# Recognizing the aromatic loops and helices of BtuF

A surface rich in aromatic side chains poses a problem of fit. Its rings offer broad faces that can be shielded from water, but they lie among polar groups and exposed backbone that need hydrogen-bond partners. Such a site occurs on BtuF from Psychrobacter, the B12-binding component of a vitamin B12 ABC transporter, where loops carrying Y74, F93 and F94 adjoin helices carrying W32, W57 and H97. All structures and binding outcomes described here were computed, and none is an experimental measurement.

Target sequence: MLTACHQPITAQKDAQVGNTDNANINIVSPDWGNAATLTAMGYPPIATGDVRVWDRWVGTPELPTSIIDLGIRYQPNAELVAQLPVDLVIDNFFYEHARNLYGDVPSESVMFAAKGDTATWADYTEPTRQLGQLIDEPALAESYITKKSDRYQTGK

Starting binder sequence: MDEAYISALIDELVGFRENSPDIDDSRFRKIARDLIESFARATGSPVTEEEIEEIIKAAESRKPDFPFERF

A model of the two together, with the target as the first chain:
Amino acid sequence: MLTACHQPITAQKDAQVGNTDNANINIVSPDWGNAATLTAMGYPPIATGDVRVWDRWVGTPELPTSIIDLGIRYQPNAELVAQLPVDLVIDNFFYEHARNLYGDVPSESVMFAAKGDTATWADYTEPTRQLGQLIDEPALAESYITKKSDRYQTGK
Amino acid sequence: MDEAYISALIDELVGFRENSPDIDDSRFRKIARDLIESFARATGSPVTEEEIEEIIKAAESRKPDFPFERF
């Protein structure tokens, strides 16, 4: 039974009911690897860097029209970041030097990179699963991995 | 620093410079130094000032066909 815990937990669950994307925590991912993967998983960040050139250099997935452009991804705009309701920063080690701009917001590192000369499927799926754990949506990560595997076999 | 790491850093900075055409040289060099030092800490591969300058100079000289043809 859930005497004291029921009311806070119940209130949060009620707030999630009837909302299409309010269950998502507010993620900032300045790097494009995490931003693209999160977006493709259906859990887009609220902001990423260098959005102005995304179509040319990344292209797919399309970012939501609500996405906030941080400016230079390796050095986000400090005044803008201070106004964002960020719950979690997900970046990689190329971005470690900029983490202090987010103040006390927790940060987690996820790296999409080949370990050897040729990328393997694990180089993609391991960080994707890491993302699923970080957002507490492991099923989204597995669903996305499955869709990508099926598309590779089907649309080769 | 390992030569493969130096190459990876140059590739990253070339790409950054290409997708940031309005960035001035002073701002680019400051970001580049921060990025190189962060990489060195994350990988446990110490970098010297001479290596930092060599990486930055290589990235500034550009290899336009190389990044265009790699993905």
């Amino acid at each position: 039974m859930l005497t004291a815990c029921h009311q806070p937990i119940t209130a949060q669950k009620d707030a999630q009911v009837g909302n299409t994307d309010n269950a998502n925590i507010n993620i900032v991912s300045p790097d494009w690897g995490n931003a693209a993967t999160l977006t493709a998983m259906g859990y887009p960040p609220i902001a990423t860097g260098d959005v102005r050139v995304w179509d040319r250099w990344v292209g797919t997935p399309e970012l939501p029209t609500s996405i906030i452009d941080l400016g230079i991804r390796y050095q986000p705009n400090a005044e803008l970041v201070a106004q964002l309701p960020v719950d979690l920063v997900i970046d990689n080690f190329f971005y470690e030097h900029a983490r202090n701009l987010y103040g006390d917001v927790p940060s987690e590192s996820v790296m999409f990179a080949a370990k050897g000369d040729t990328a393997t499927w694990a180089d993609y799926t391991e960080p994707t699963r890491q993302l699923g754990q970080l957002i507490d949506e492991p099923a989204l990560a597995e669903s996305y991995i499955t869709k990508k595997s099926d598309r590779y076999q089907t649309g080769k | 620093m390992d030569e493969a790491y130096i190459s990876a850093l140059i590739d990253e900075l070339v790409g950054f410079r290409e997708n940031s055409p309005d960035i001035d040289d002073s701002r680019f060099r400051k970001i580049a130094r921060d990025l190189i030092e962060s990489f060195a800490r994350a990988t446990g591969s110490p970098v010297t000032e001479e290596e930092i300058e060599e990486i930055i100079k290589a990235a500034e000289s550009r290899k336009p066909d190389f990044p265009f043809e790699r993905f």

The starting design, a 71-residue minibinder, met the target mainly through helices 1 and 2. Each round made one mutation in the best design so far and was judged against that design.

## Helix 1 and the C-terminal tail

The first round tested N19L in helix 1, and by the model the binder became less likely to bind. Its N19 had rested against the target's W32, W57 and R73 and formed a hydrogen bond to R73. Leucine is similar in size but cannot make that bond, a possible reason for the decline. The mutant could not be placed reliably, however, so its contacts remained unknown. N19 stayed.

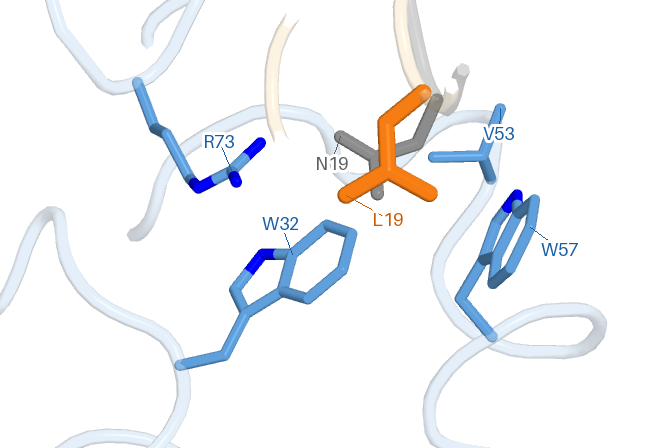
N19L beside the target's W32, V53, W57 and R73, with the old side chain gray, the new one orange and target residues blue. Dashes in these pictures mark polar contacts in a single prediction; some don't hold up in repeat predictions, and the text doesn't count them.

With R70Y, in the binder's tail loop, the modelled interface improved. R70 had found no lasting partner, whereas Y70 lay against the target's V58. A fairly rigid ring probably suited this nonpolar side chain better than a flexible, charged arginine did. The mutation was carried forward.

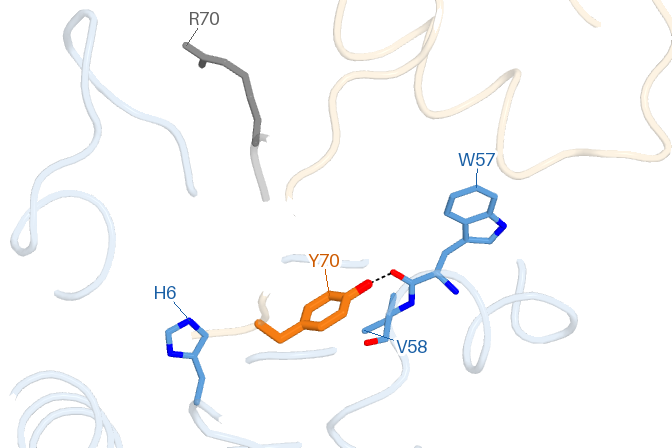
R70Y near the target's H6, W57 and V58, with the old binder laid onto the new pose.

Next door, F71L caused the modelled interface to deteriorate. The binder's F71 had made a backbone hydrogen bond to the target's K148, while L71 held no consistent contact. Leucine has the same backbone groups, so the effect was presumably indirect, with the ring helping to position the end of the chain. F71 was retained.

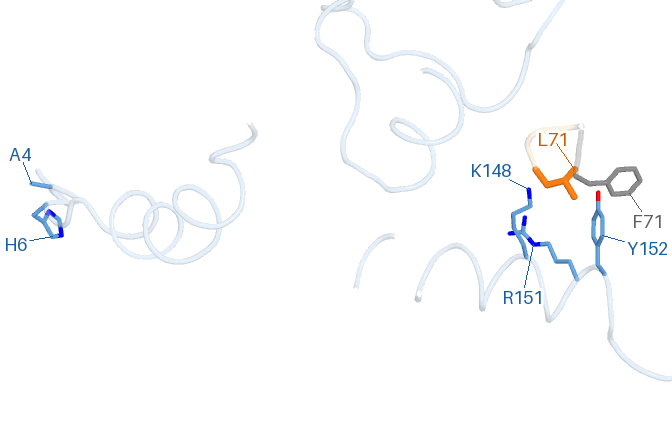
F71L with the target's A4, H6, K148, R151 and Y152.

F71Y also left the binder less likely to bind, by the model. The bond to the target's K148 vanished, Y71 found no stable partner, and the binder's pose shifted. Aromatic character alone evidently did not preserve the arrangement, and the mutation was dropped.

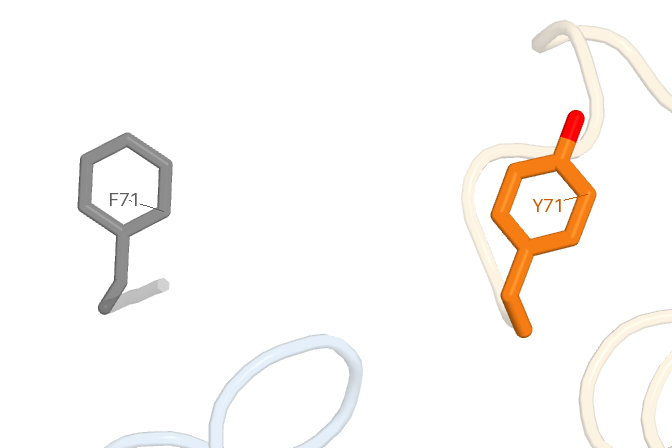
F71Y with the old binder laid onto the new pose and no target residue close enough to be drawn.

## The two helices around Y74

The modelled interface deteriorated sharply with I31T in helix 2. The binder's I31 had spanned the target's I72, Y74 and Q75, but T31 reached only Y74 and Q75. Threonine keeps isoleucine's branching while being shorter and more polar, so it probably left I72 poorly covered and brought a hydroxyl into a largely nonpolar contact. I31 remained.

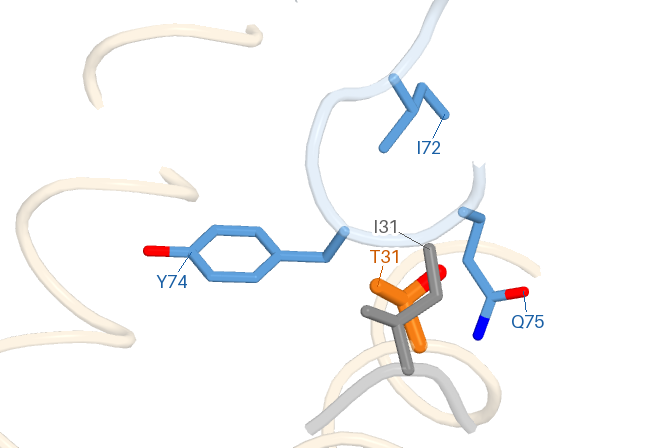
I31T against the target's I72, Y74 and Q75.

F16L, in helix 1, made binding far less likely, by the model. The binder's F16 had covered both I72 and Y74 of the target, and leucine touched only Y74. A new hydrogen bond from the binder's S20 to the target's D50 did not compensate. As in the preceding round, a steep decline accompanied the loss of a contact with I72, and the mutation was discarded.

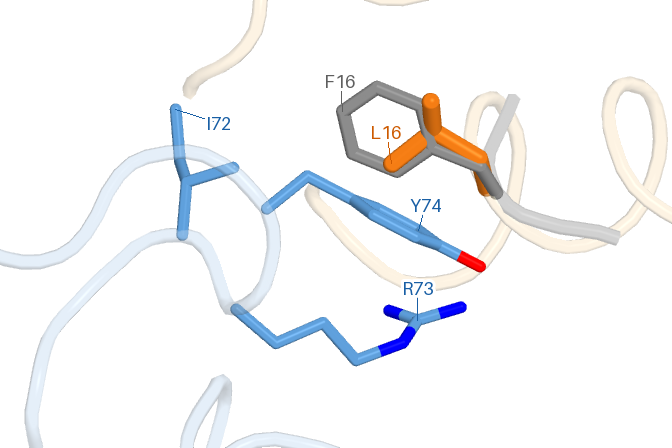
F16L beside the target's I72, R73 and Y74.

L35V, in helix 2, produced a large improvement in the modelled interface. The binder's L35 had touched the target's Y74, F94 and H97; valine kept Y74 and F94 but gave up H97. Farther along the helix, the binder's S38 gained a hydrogen bond to the backbone of the target's E96, and the binder's F39 formed a backbone-to-backbone bond with the target's F93. The shorter side chain may have let the helix settle closer to the target, bringing these polar groups within reach. The design carrying R70Y/L35V became the best design so far.

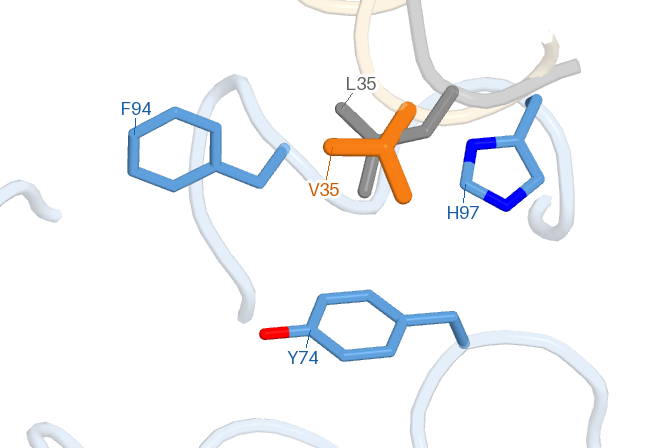
L35V among the target's Y74, F94 and H97.

Back in helix 1, F16Y left the design much less likely to bind, by the model. Y16 lay against the target's R73 and Y74 instead of I72 and Y74. The ring was still present, but its added hydroxyl may have forced it away from the nonpolar I72. Phenylalanine was kept.

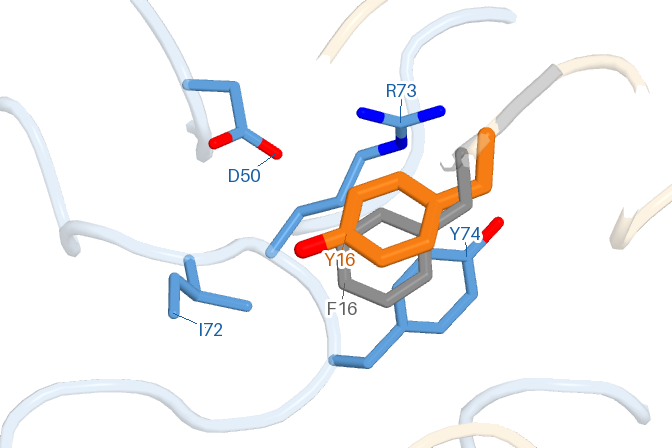
F16Y with the target's D50, I72, R73 and Y74.

When D34Y was made in helix 2, the modelled interface deteriorated. Both side chains touched the target's H97. Elsewhere the binder's D22 gained a salt bridge to the target's R52, and the binder's I23 and F68 met the target's I72 and W57, respectively. Yet the backbone bond between the binder's F39 and the target's F93 was lost. The bulky ring may have disturbed the seating of helix 2, and D34 stayed.

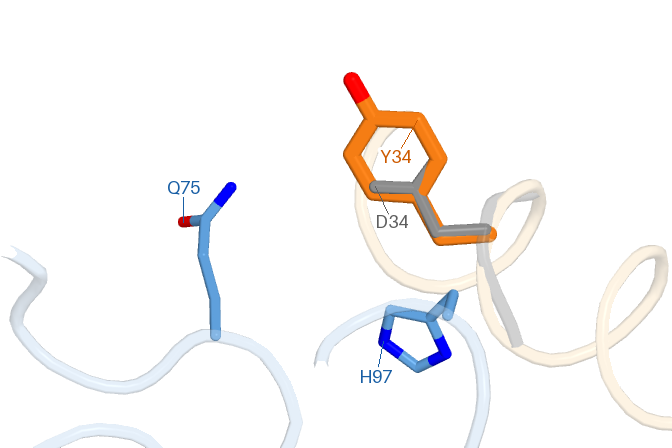
D34Y near the target's Q75 and H97.

F16I brought a severe deterioration of the modelled interface. Isoleucine held the target's Y74 but missed I72. Although the D22 salt bridge to the target's R52 appeared again, the binder's S38 lost its bonds to the target backbone at F93 and E96, and the binder's F39 lost its bond to F93. All the replacements tried for F16 had surrendered I72, suggesting that this position needed the reach and shape of an unsubstituted phenyl ring. F16 remained.

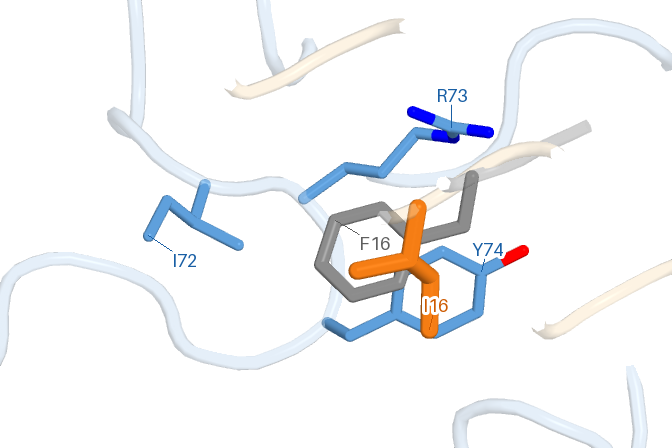
F16I beside the target's I72, R73 and Y74.

## Helix 2 along the F93 loop

A42G left the modelled interface essentially unchanged. The binder's A42 had rested on the target's F93, while glycine only grazed F93 and E96. The methyl group apparently contributed little, even allowing for glycine's tendency to loosen helices. With nothing gained, alanine was kept.

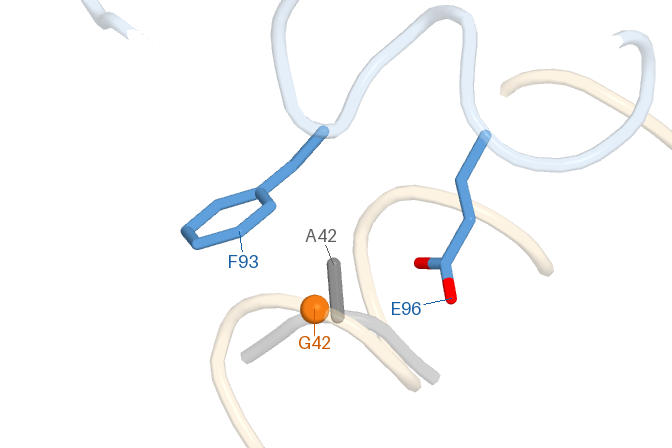
A42G near the target's F93 and E96.

By the model, F39N was far less likely to bind. The binder's F39 had packed against the target's F93 and F94 besides bonding to the F93 backbone; asparagine kept only a contact with F93. The binder's S38 lost its bonds to the target backbone, and A42 came off F93. New contacts from the binder's I23 and V35 to the target's I72 and H97 did not offset this. A small polar amide was probably a poor cover for the aromatic pair, and the mutation was rejected.

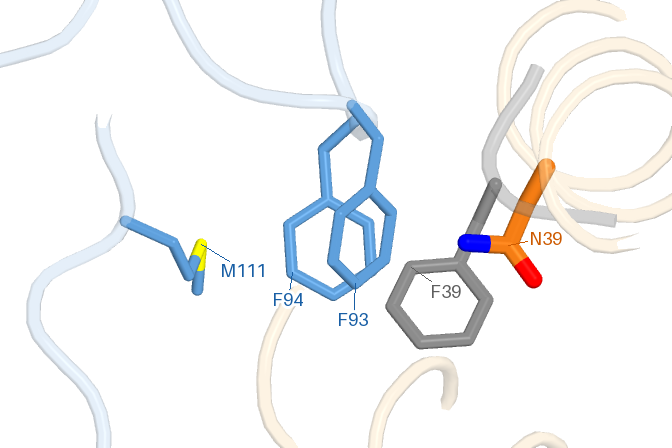
F39N with the target's F93, F94 and M111.

With F39W, the likelihood of binding stayed about the same, by the model. Tryptophan touched the target's F94 but not F93, and the bonds from binder positions 38 and 39 to the target backbone were lost, as was the packing of the binder's E12 on the target's Y74. In exchange, the binder's Y5 reached the target's F93, A113 and A114. A large ring thus seemed to support an alternative packing arrangement in which those bonds were dispensable. F39 was retained.

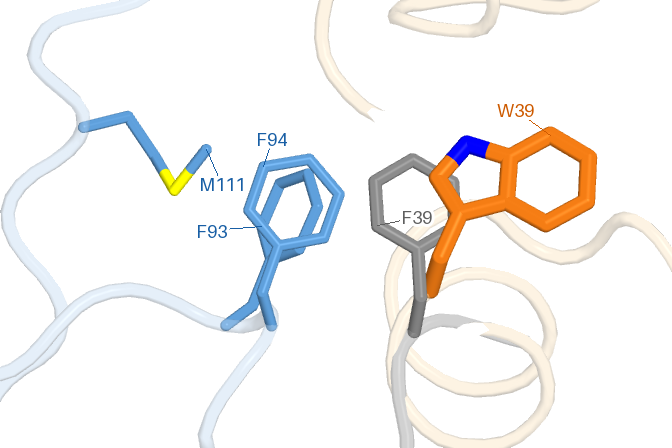
F39W with the target's F93, F94 and M111.

## The tail near Y124

F71Y was then tried in the design containing V35, and the modelled interface was about as good as before. Here the binder's F71 had nestled among the target's F112, W121, Y124, T128, Y144 and K148, with backbone hydrogen bonds to Y144 and K148. Y71 made no persistent contact, and the binder's Y70 also left the target's W32, G33 and V58. The contacts did not explain why so large a loss mattered so little, which made the tail's contribution uncertain. F71 stayed.

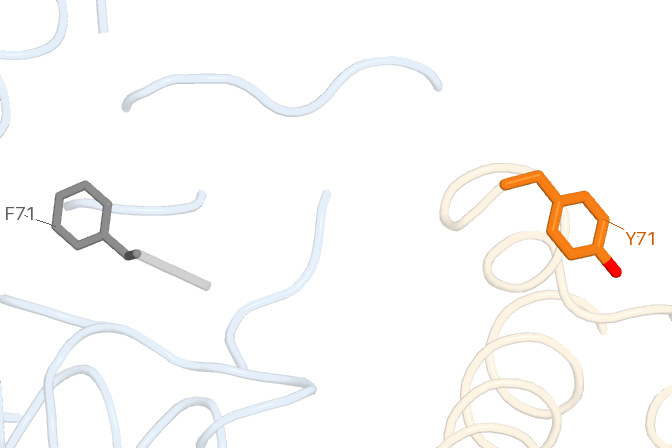
F71Y with the old binder laid onto the new pose and no target residue within drawing range.

The charge reversal E69K made no appreciable difference to the modelled interface. Glutamate and lysine alike only brushed the target's Y124, so this tail position probably faced mostly solvent, where either charge was acceptable. The mutation was not adopted.

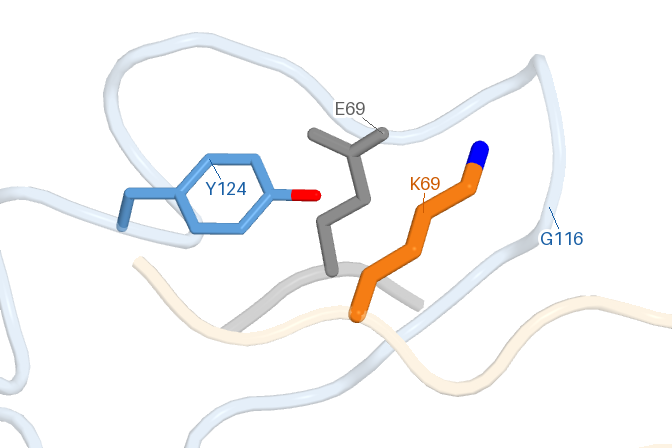
E69K near the target's G116 and Y124.

## The helices at H97, W57 and F94

D34N, in helix 2, made the design less likely to bind, by the model. Asparagine still touched the target's H97, and the binder's I23 gained a contact with the target's I72, but the backbone bond from the binder's F39 to the target's F93 disappeared, as it had with D34Y. Since asparagine is close to aspartate in size, bulk could not explain both results. Both removed a negative charge, which may have favored the neighboring histidine. D34 was kept.

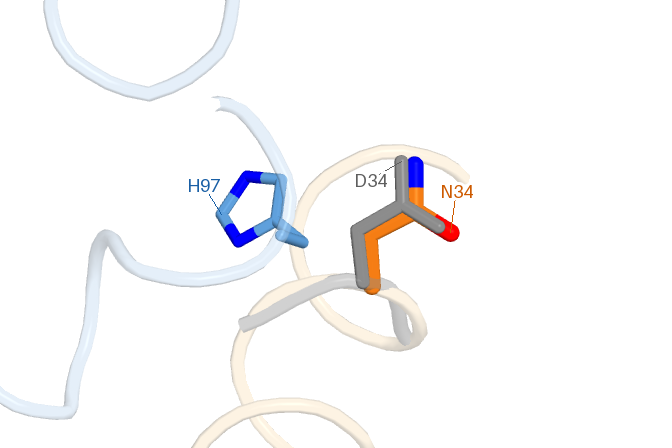
D34N against the target's H97.

The modelled interface deteriorated with N19Y in helix 1. Tyrosine preserved the packing on the target's W32 and W57 but lost the hydrogen bond to R73, and the binder's I23 meeting the target's I72 did not make up for it. Together with N19L, this suggested that a compact polar side chain served better here than added nonpolar surface, despite the surrounding tryptophans. N19 remained.

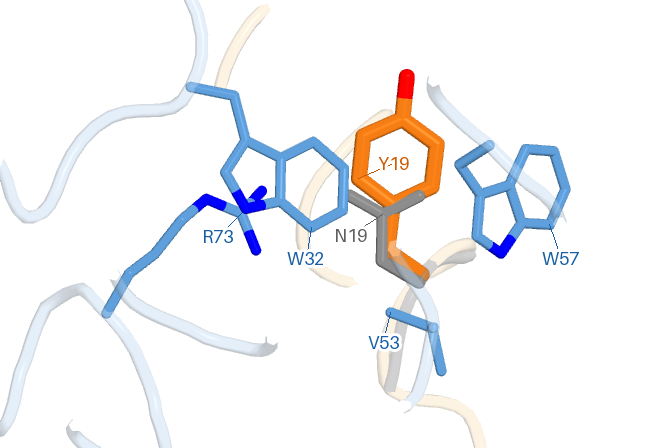
N19Y among the target's W32, V53, W57 and R73.

L9I, also in helix 1, made the binder more likely to bind, by the model. Both isomers rested on the target's F94. The visible change lay in helix 2, where the binder's S38 gained packing on F94 while losing its packing on the target's H97 and its bond to the F93 backbone. Moving the side-chain branch may have refined the fit around F94, though the contacts gave no clear cause. The mutation was kept.

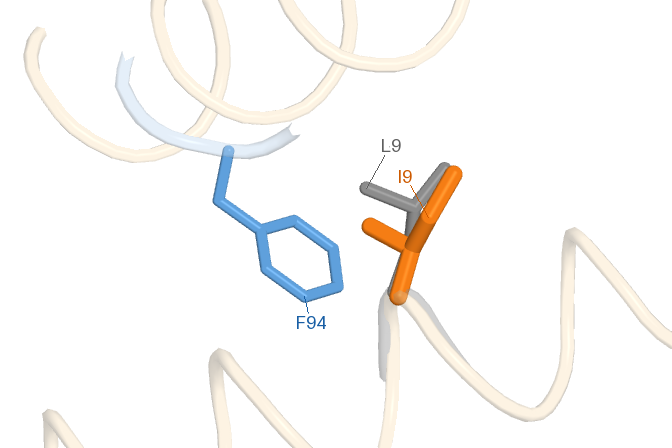
L9I against the target's F94.

## The whole interface

The best design overall carried L9I/L35V/R70Y. By the model it was far more likely to bind than the starting design, and its interface was predicted with confidence.

Final binder sequence: MDEAYISAIIDELVGFRENSPDIDDSRFRKIARDVIESFARATGSPVTEEEIEEIIKAAESRKPDFPFEYF

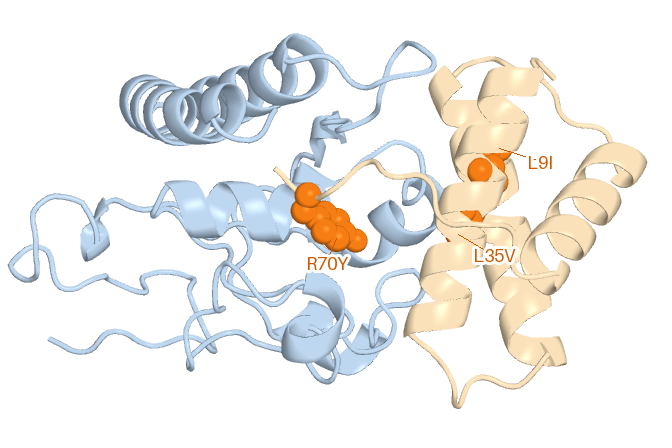
The final complex, with the target pale blue, the binder pale orange and the side chains that differ from the start shown as orange spheres.

The predictions favored closely fitted nonpolar cover for the target's I72, Y74, F93 and F94. On the binder, this meant phenylalanine at 16 and isoleucine at 31, both reaching I72 and Y74, and a large aromatic residue at 39, where tryptophan was tolerated. Around F94, isoleucine at 9 and valine at 35 were preferred to leucine, with the smaller side chain at 35 giving the largest predicted gain.

Beside this core, the model favored asparagine at binder position 19, bonded to the target's R73, and aspartate at 34, next to H97. The final complex also had hydrogen bonds from the binder's E12, R27 and S38 to the target's Y74, Q75 and E96–H97, respectively, and a salt bridge from the binder's R41 to E96, though these positions were never mutated. In the tail, tyrosine at 70 was preferred to arginine, and phenylalanine at 71 was favored less firmly. Positions 42 and 69 tolerated the changes tried.

The predictions argued against shrinking or adding polarity to the side chains at binder positions 16, 31 and 39, removing the charge at 34, or trading the amide at 19 for nonpolar bulk. They also gave no support to simply adding contacts, since new ones elsewhere repeatedly failed to repay a poorer fit on the target's aromatic loops.